The target is small ribosomal subunit protein uS17 from the PVC group, possibly a single domain of it: MAQATETTTGRGPLVGTMTGVVTSDKRDKTRTVEVNYSVKHEKYGKYLRRSTRYQVHDEKNEAKLGDTVQIARCRPLSKTKTFRLVKVVETKTL

The starting nanobody, numbered sequentially along its chain, is: QVQLVESGGGLVQAEGSLRLSCLVSGDISYALYAGWYRQAPGKQREFVARILFSGRTDYADSVRGRFTISKDNSKKTLYLQMGSLQPEDTAVYYCRLYDYKSYWGQGTQVTVSS

The two are predicted to dock like this:
Amino acid sequence: MAQATETTTGRGPLVGTMTGVVTSDKRDKTRTVEVNYSVKHEKYGKYLRRSTRYQVHDEKNEAKLGDTVQIARCRPLSKTKTFRLVKVVETKTL
Amino acid sequence: QVQLVESGGGLVQAEGSLRLSCLVSGDISYALYAGWYRQAPGKQREFVARILFSGRTDYADSVRGRFTISKDNSKKTLYLQMGSLQPEDTAVYYCRLYDYKSYWGQGTQVTVSS
């Protein structure tokens, strides 16, 4: 059972994780998650922020519309579903 | 480093309107989302509205149709237009910016009299 240690930094590393917001929870075990990220503009050398939407596997239907979530790459589950839910960081109502 | 300053609160009669502003010392356009929360005395802070980087907006059910969130990236300002105000909207309203971690303003008091 998970302990609520809140302040610990002893968690294992989450390689390839991103944080985003659930923009759709209509499909069973699948969530659409909007993520923004920074890219370096080749022409101008400045960092730009981009957004994209991923189809994210949520085996237990834990994440709901509006939640802030962490996602990570996984083996492709379908042509468009290559991410899975790691955890719900914050529910919309908080 | 990043500072958020709310303004526009005050006392208003029921059915009245207010516009809250939140000036950001950093660049608001890059946040995953920015939004407004509120806390009435003796209650937990609750979500009111937010706007995602993409421009998508979310509202608490209690304010849907009455409040409108918007942002102006050139002015580094987040807005909350509050209409049809009711006494239960009385609270301290906090601006929040989320980009990996949360940044909060100091809050601005909104008081709605009957």

All structures and binding outcomes here are model predictions, not measurements.

## Variant 1: glutamines in CDR2

The Ser54Gln+Arg56Gln variant is predicted to underperform the starting design, which remains the current lead. In the lead, Ser54 hydrogen bonds to target Glu34, while Arg56 rests on target Thr23, close to the like charge of target Arg53. The variant has no reliable pose, but one possibility is that glutamine is too long to reproduce serine's bond, outweighing any relief from charge repulsion.

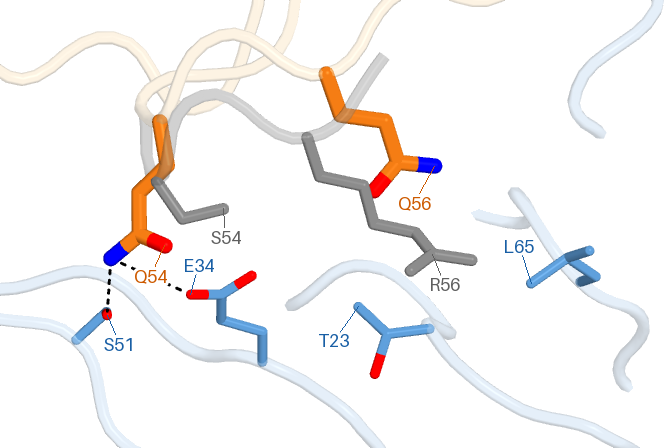
Ser54Gln+Arg56Gln beside target Thr23, Glu34, Ser51 and Leu65, with old side chains gray, new ones orange and target residues blue. Here and below, any dashes link polar atoms that lie close in one sampled model; the text goes by what most predictions agree on, which may be fewer bonds.

## Variant 2: a larger ring at position 30

With Tyr30Trp+Ser54Asn+Arg56Asn+Asp58Tyr, predicted binding is far worse. The lead's Tyr30, in CDR1, lies against target Arg49 and makes backbone hydrogen bonds to it and to target Asn36. Asp58, in CDR2, only grazes target Lys92. The model cannot place the variant with confidence, so no single swap can be blamed, though the serine that bonds to target Glu34 is again gone.

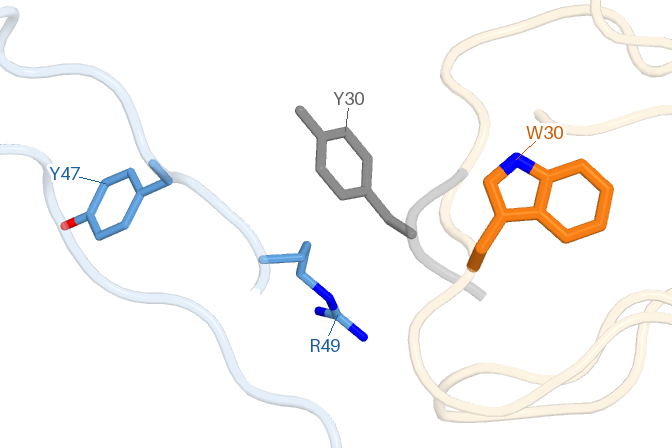
Tyr30Trp near target Tyr47 and Arg49, with the variant overlaid on the earlier pose.

## Variant 3: swaps in every CDR

Once Tyr30Leu+Ser54Pro+Asp58Ser+Tyr98His is made, the binder is expected to grip far more loosely than the current lead. Leucine removes the ring beside target Arg49, proline cannot donate a hydrogen bond to target Glu34, and histidine puts a smaller, more polar ring where CDR3's Tyr98 meets target Thr68. Any of these could matter, and no dependable pose separates them.

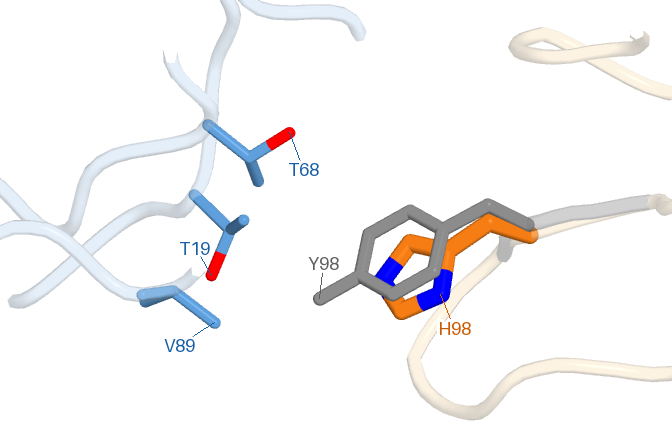
Tyr98His near target Thr19, Thr68 and Val89, with the variant overlaid on the earlier pose.

## Variant 4: positions 32 and 50

The Leu32Met+Arg50Tyr variant's predicted binding falls far below the current lead's. Leu32, in CDR1, covers the target strand at Thr19, Gly20 and Val21, and the binder's Arg50, in CDR2, hydrogen bonds to the backbone of target Gly66. The new pose is uncertain. Flexible methionine may fit the strand less snugly, and a rigid ring may be awkward beside Gly66.

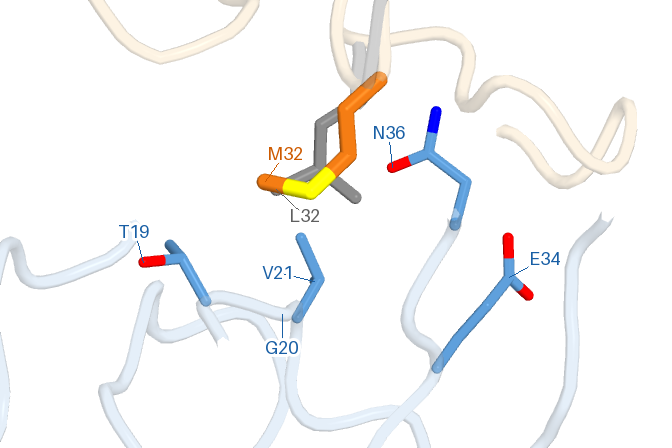
Leu32Met near target Thr19, Gly20, Val21, Glu34 and Asn36, with the variant overlaid on the earlier pose.

## Variant 5: the arginines and Tyr98

With Arg50Gln+Arg56Leu+Arg96Lys+Tyr98Phe, predicted binding is better, and this becomes the current lead. Leu56 keeps the contact with target Thr23 without putting a positive charge near target Arg53. In CDR3, Lys96 preserves the salt bridge to target Glu90, and Phe98 touches Glu90 as well as target Thr68. Gln50 gives up the bond to target Gly66 and makes only glancing contact.

Elsewhere, binder Ala31 gains a backbone hydrogen bond to target Asn36. In the framework, Tyr37 bonds to the backbone of target Lys92 and Arg45 meets target Leu94, while Phe47 loses target Thr93. Less repulsion from this basic target is a plausible reason for the gain, but no swap is tested alone.

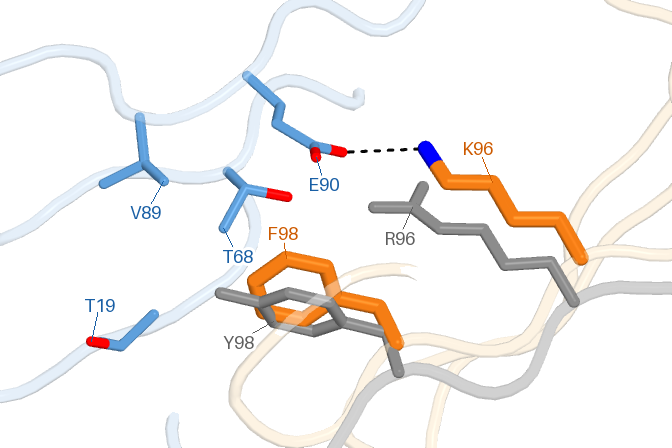
Tyr98Phe and Arg96Lys beside target Thr19, Thr68, Val89 and Glu90.

## Variant 6: both sides of target Arg49

Once Ser29Asn+Tyr30Glu+Phe53Tyr+Ser54Trp is made, the modelled grip is far looser. In the current lead, Ser29 brushes target Arg49, Tyr30 leans on it, and CDR2's Phe53 nestles against target Asn36, Arg49, Arg50 and Ser51. Ser54 bonds to target Glu34 and Arg53. No trustworthy pose emerges. Glutamate might seem a natural partner for Arg49, but it does not rescue a set that also replaces a small serine with bulky tryptophan.

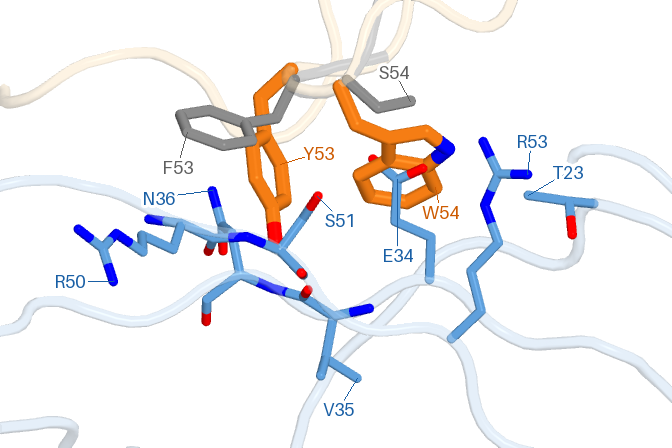
Phe53Tyr and Ser54Trp near target Thr23, Glu34, Val35, Asn36, Arg50, Ser51 and Arg53, with the variant overlaid on the earlier pose.

## Variant 7: smaller residues in CDR2

The Leu52Val+Phe53Gly variant is predicted to underperform the current lead by a wide margin. Leu52 sits against target Val21 and Glu34, and valine has a shorter reach. Glycine removes the whole Phe53 ring and makes the loop more flexible. Lost packing is the likely cost, although the variant cannot be placed well enough to show it.

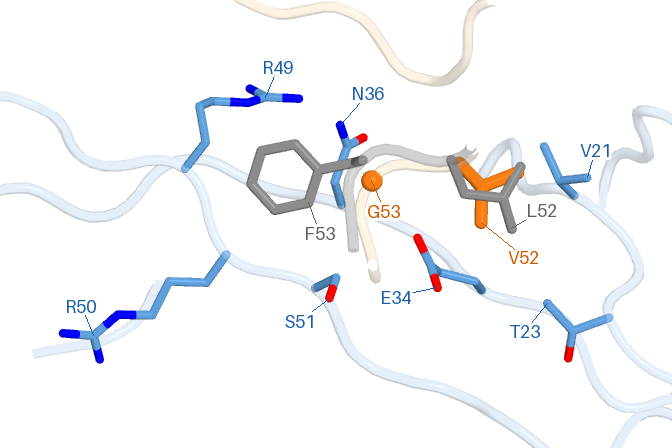
Phe53Gly and Leu52Val near target Val21, Thr23, Glu34, Asn36, Arg49, Arg50 and Ser51, with the variant overlaid on the earlier pose.

## Variant 8: positions 33, 34 and 101

With Tyr33Leu+Ala34Met+Lys101Gly, predicted binding improves, and all of these swaps carry forward in the current lead. In CDR1, Leu33 retains the contact with target Val21 but drops tyrosine's hydrogen bonds to target Thr68 and Glu90, so those bonds appear dispensable. Binder positions 34 and 101 make no consistent target contact before or after.

Binder Gln50 now bonds to the backbone of target Gly66 and rests on target Lys92, and Phe98 reaches target Val89, while Ala31 loses its bond to target Asn36. The smaller residue at 33 may let its neighbors settle closer, though the other swaps could contribute indirectly.

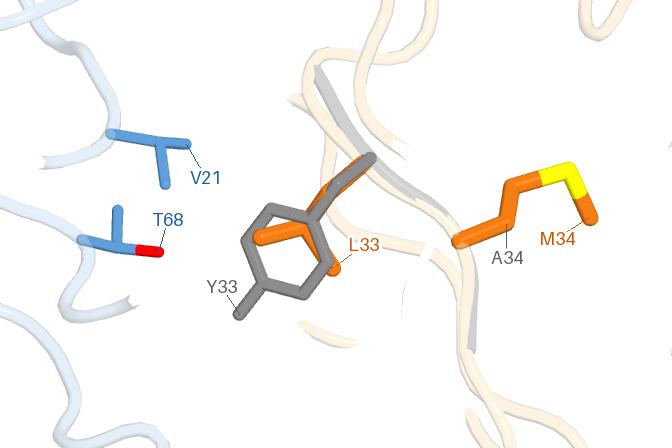
Tyr33Leu and Ala34Met near target Val21 and Thr68, with the old binder overlaid on the new pose.

## Variant 9: threonine at 32, arginine at 58

Once Leu32Thr+Gln50Tyr+Asp58Arg+Gly101Gln is made, the predicted grip is far weaker and the binder shifts. Thr32 leaves the target's Thr19 to Val21 stretch to bond with target Asn36. Tyr50 bonds to the backbone of target Val22 instead of Gly66. Arg58 trades the lead's salt bridge to target Lys92 for contacts with target Thr23 and Leu65, and Gln101 has no stable partner.

Binder Tyr30 loses target Arg49, and the framework moves toward target Leu65 and Gly66 as Tyr37 lets go of target Lys92 and Leu94. The new hydrogen bonds apparently cannot make up for the original fit.

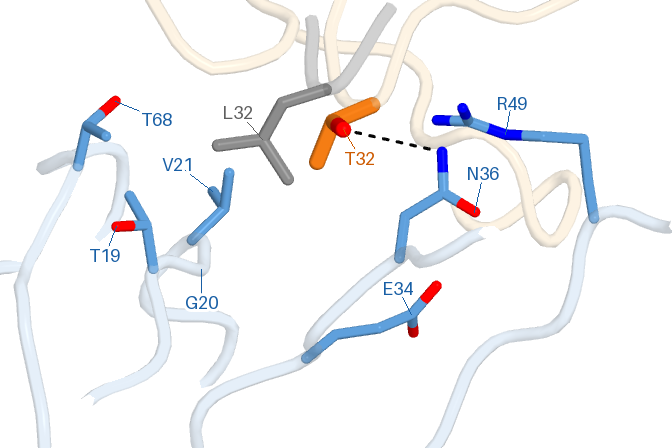
Leu32Thr among target Thr19, Gly20, Val21, Glu34, Asn36, Arg49 and Thr68.

## Variant 10: conservative swaps at 53 and 96

The Phe53Tyr+Lys96Arg variant's computed binding is far below the current lead's. Arg96 keeps the salt bridge to target Glu90. Tyr53 still touches target Asn36 and Arg49 but no longer target Arg50 or Ser51. Binder Tyr30 and Gln50 lose their bonds to target Asn36 and Gly66, while Ser29 gains a backbone bond to Arg49. Since arginine at 96 also served in the starting design, suspicion falls on the added hydroxyl, which may keep the ring from seating fully.

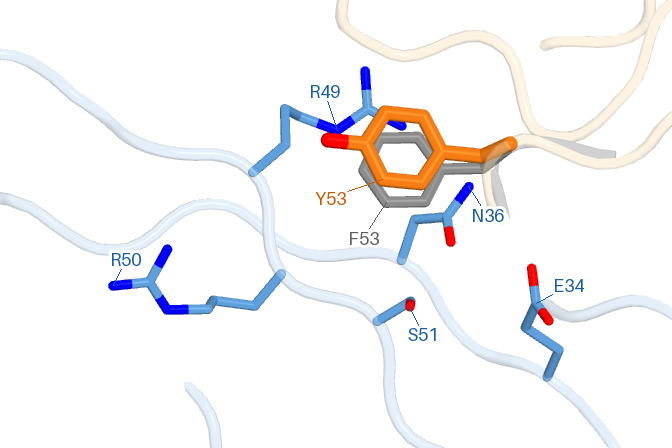
Phe53Tyr beside target Glu34, Asn36, Arg49, Arg50 and Ser51.

## Variant 11: tryptophan at 32, glycine at 58

With Leu32Trp+Asp58Gly, predicted binding is much worse, and the pose is unresolved. Tryptophan may be too large for leucine's place over target Thr19, Gly20 and Val21. Glycine, meanwhile, removes the salt bridge to target Lys92 and offers no side chain in exchange.

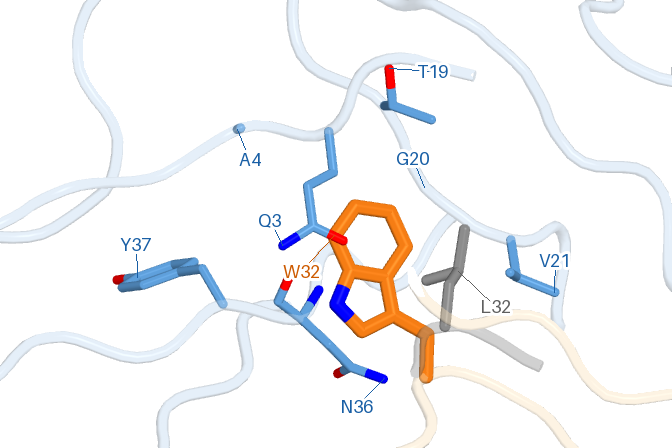
Leu32Trp near target Gln3, Ala4, Thr19, Gly20, Val21, Asn36 and Tyr37.

## Variant 12: a stretch of CDR1

Once Tyr30Lys+Ala31Val+Leu32Ile is made, the binder is expected to hold more loosely than the current lead. The pose moves, leaving Lys30 barely in reach of target Arg49, a like charge, and Ile32 on target Thr19 alone. Val31 gains a backbone bond to Arg49 and binder Tyr100 meets Thr19, but Phe53 loses target Arg50 and Ser51, and Ser54 loses its backbone bond to target Glu34. The shape of CDR1 seems to govern how CDR2 sits.

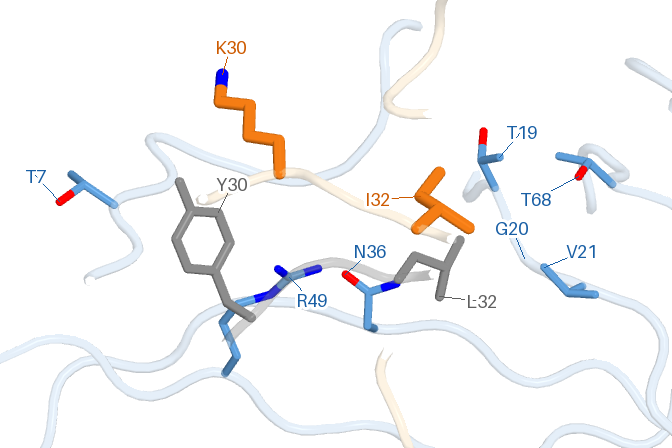
Leu32Ile and Tyr30Lys near target Thr7, Thr19, Gly20, Val21, Asn36, Arg49 and Thr68.

## Variant 13: CDR1 and position 98

The Ser29Asp+Leu32Val+Leu33Lys+Phe98Leu variant is predicted to trail the current lead by far. Valine shortens the side chain over the target strand, lysine brings a charge to nonpolar target Val21, and leucine replaces a ring that spans target Thr19, Thr68, Val89 and Glu90. Without a credible pose, a weakened hydrophobic center is only an inference, and the effect of Asp29 near target Arg49 is unknown.

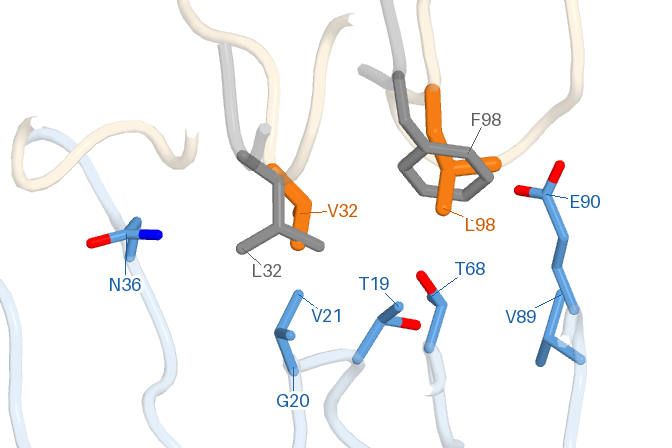
Leu32Val and Phe98Leu near target Thr19, Gly20, Val21, Asn36, Thr68, Val89 and Glu90.

## Variant 14: aliphatic residues and a lysine

With Tyr30Leu+Gln50Lys+Asp58Val+Phe98Val, modelled binding is far poorer, and no convincing pose forms. The rings facing target Arg49 and Val89 both give way to smaller side chains. Lys50 also adds a positive charge beside target Lys92 just as Val58 removes the negative one, which could create repulsion.

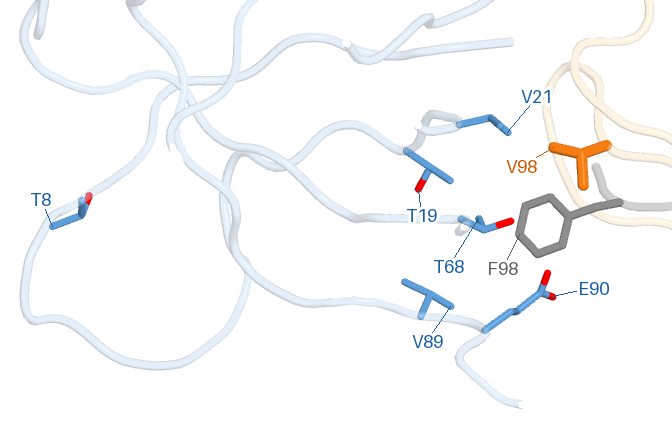
Phe98Val near target Thr8, Thr19, Val21, Thr68, Val89 and Glu90.

## Variant 15: polar residues at 30, 53 and 102

Once Tyr30Lys+Phe53Asn+Ser102Thr is made, the predicted hold is far looser. Lys30 keeps the backbone bond to target Asn36 but not the contact with target Arg49, and Asn53 makes no lasting contact. In CDR3, Thr102 lacks serine's hydrogen bond to target Glu90. The binder shifts, with Leu32 sliding from target Thr19 and Gly20 toward Glu34, Val35 and Asn36, and Gln50 releasing target Gly66. This suggests the aromatic pair helps fix the binder's position.

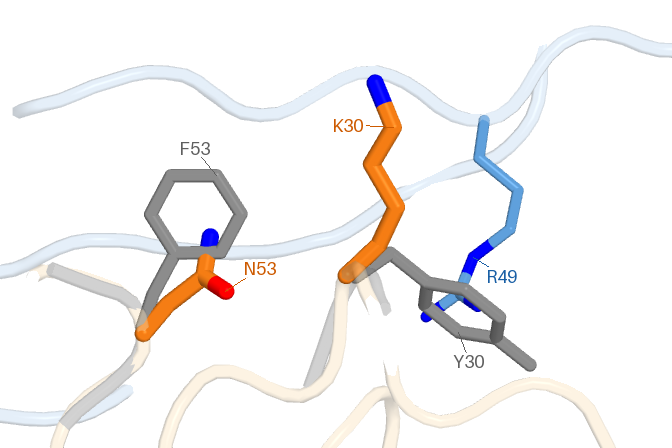
Phe53Asn and Tyr30Lys near target Arg49, with the old binder overlaid on the new pose.

## Variant 16: methionine at 53, glycine at 102

The Phe53Met+Ser102Gly variant is predicted to bind far less well than the current lead. Methionine is hydrophobic but lacks a flat face to lay against target Asn36 and Arg49 to Ser51, and glycine has no hydroxyl for target Glu90. The pose is too uncertain to say which loss matters more.

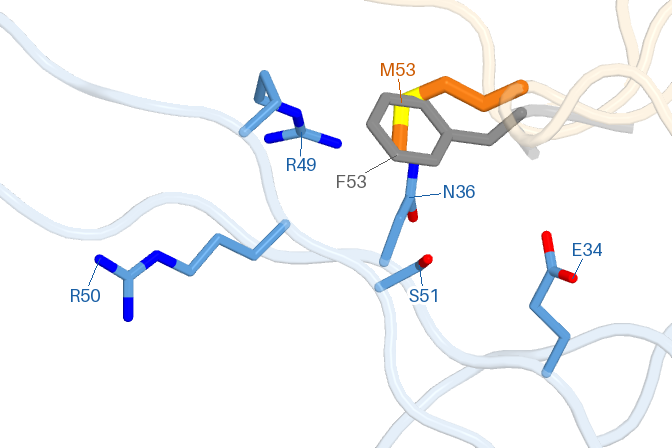
Phe53Met near target Glu34, Asn36, Arg49, Arg50 and Ser51, with the variant overlaid on the earlier pose.

## Variant 17: positions 58 and 100

With Asp58Met+Tyr100Ala, predicted binding is better, making this the current lead. Met58 gives up the salt bridge to target Lys92 and lies against the target loop at Leu65 and Gly66. Position 100, in CDR3, has no persistent contact as either residue. A long, uncharged side chain covering Leu65 may be worth more than an exposed ion pair, although Ala100 could help indirectly.

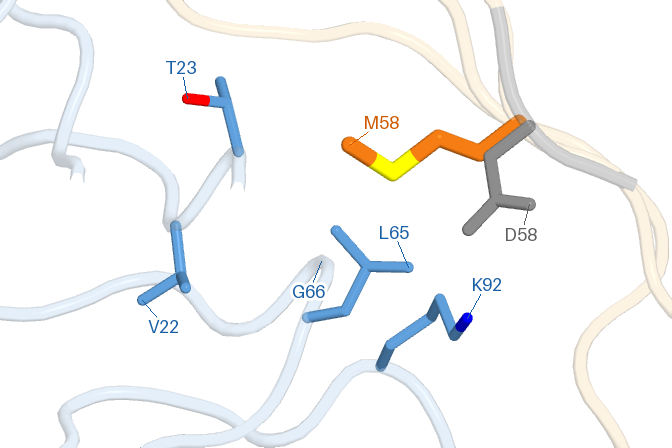
Asp58Met near target Val22, Thr23, Leu65, Gly66 and Lys92.

## Variant 18: histidines in CDR2

Once Leu52His+Phe53His is made, the expected grip is far looser than the current lead's. Polar rings replace the leucine on target Val21 and Glu34 and the phenylalanine beside target Arg49 to Ser51. The model finds no reliable placement, but the outcome is consistent with both sites preferring nonpolar side chains.

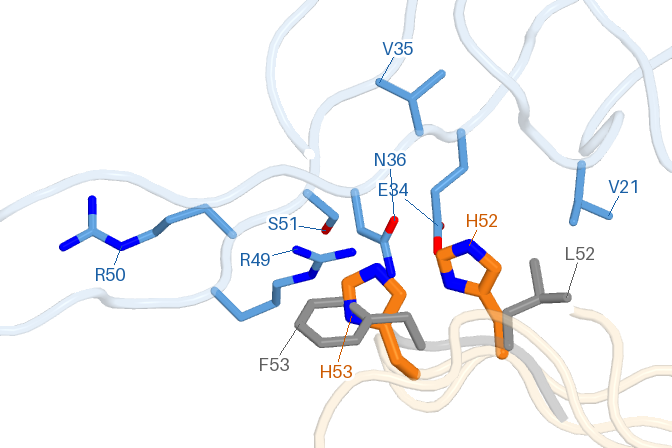
Phe53His and Leu52His near target Val21, Glu34, Val35, Asn36, Arg49, Arg50 and Ser51, with the variant overlaid on the earlier pose.

## What the predictions favor

The best design is variant 17, which also carries the swaps of variants 5 and 8. It is predicted to bind far better than the start, with a confidently modelled interface.

Its sequence is: QVQLVESGGGLVQAEGSLRLSCLVSGDISYALLMGWYRQAPGKQREFVAQILFSGLTMYADSVRGRFTISKDNSKKTLYLQMGSLQPEDTAVYYCKLFDAGSYWGQGTQVTVSS

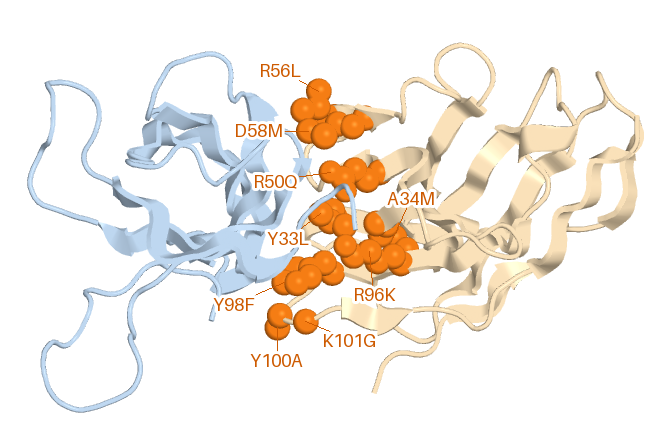
The final complex, with the target pale blue, the binder pale orange and side chains that differ from the start as orange spheres.

The predictions favor a nonpolar center over the target's Thr19 to Val21 strand, supplied by binder Leu32, Leu33 and Leu52. On one side, they favor Tyr30 against target Arg49, Phe53 against target Asn36 and Arg49 to Ser51, and a small Ser54 bonding to target Glu34. On the other, Phe98 covers target Thr19, Thr68 and Val89, while Lys96 and Ser102 pair with target Glu90.

Uncharged side chains appear to suit the rest of CDR2: Gln50 for the backbone of target Gly66, Leu56 for target Thr23 and Met58 for target Leu65. Framework Tyr37, Arg45 and Phe47 hold the target's tail at Lys92 and Leu94.

The predictions argue against positive charge near target Arg49, Arg53 or Lys92, and against trading close packing for hydrogen bonds. Every variant that replaces Tyr30, Leu32, Leu52, Phe53 or Ser54 is predicted to bind worse, even with similar residues. Because swaps always come in groups, these are recurring patterns rather than isolated effects.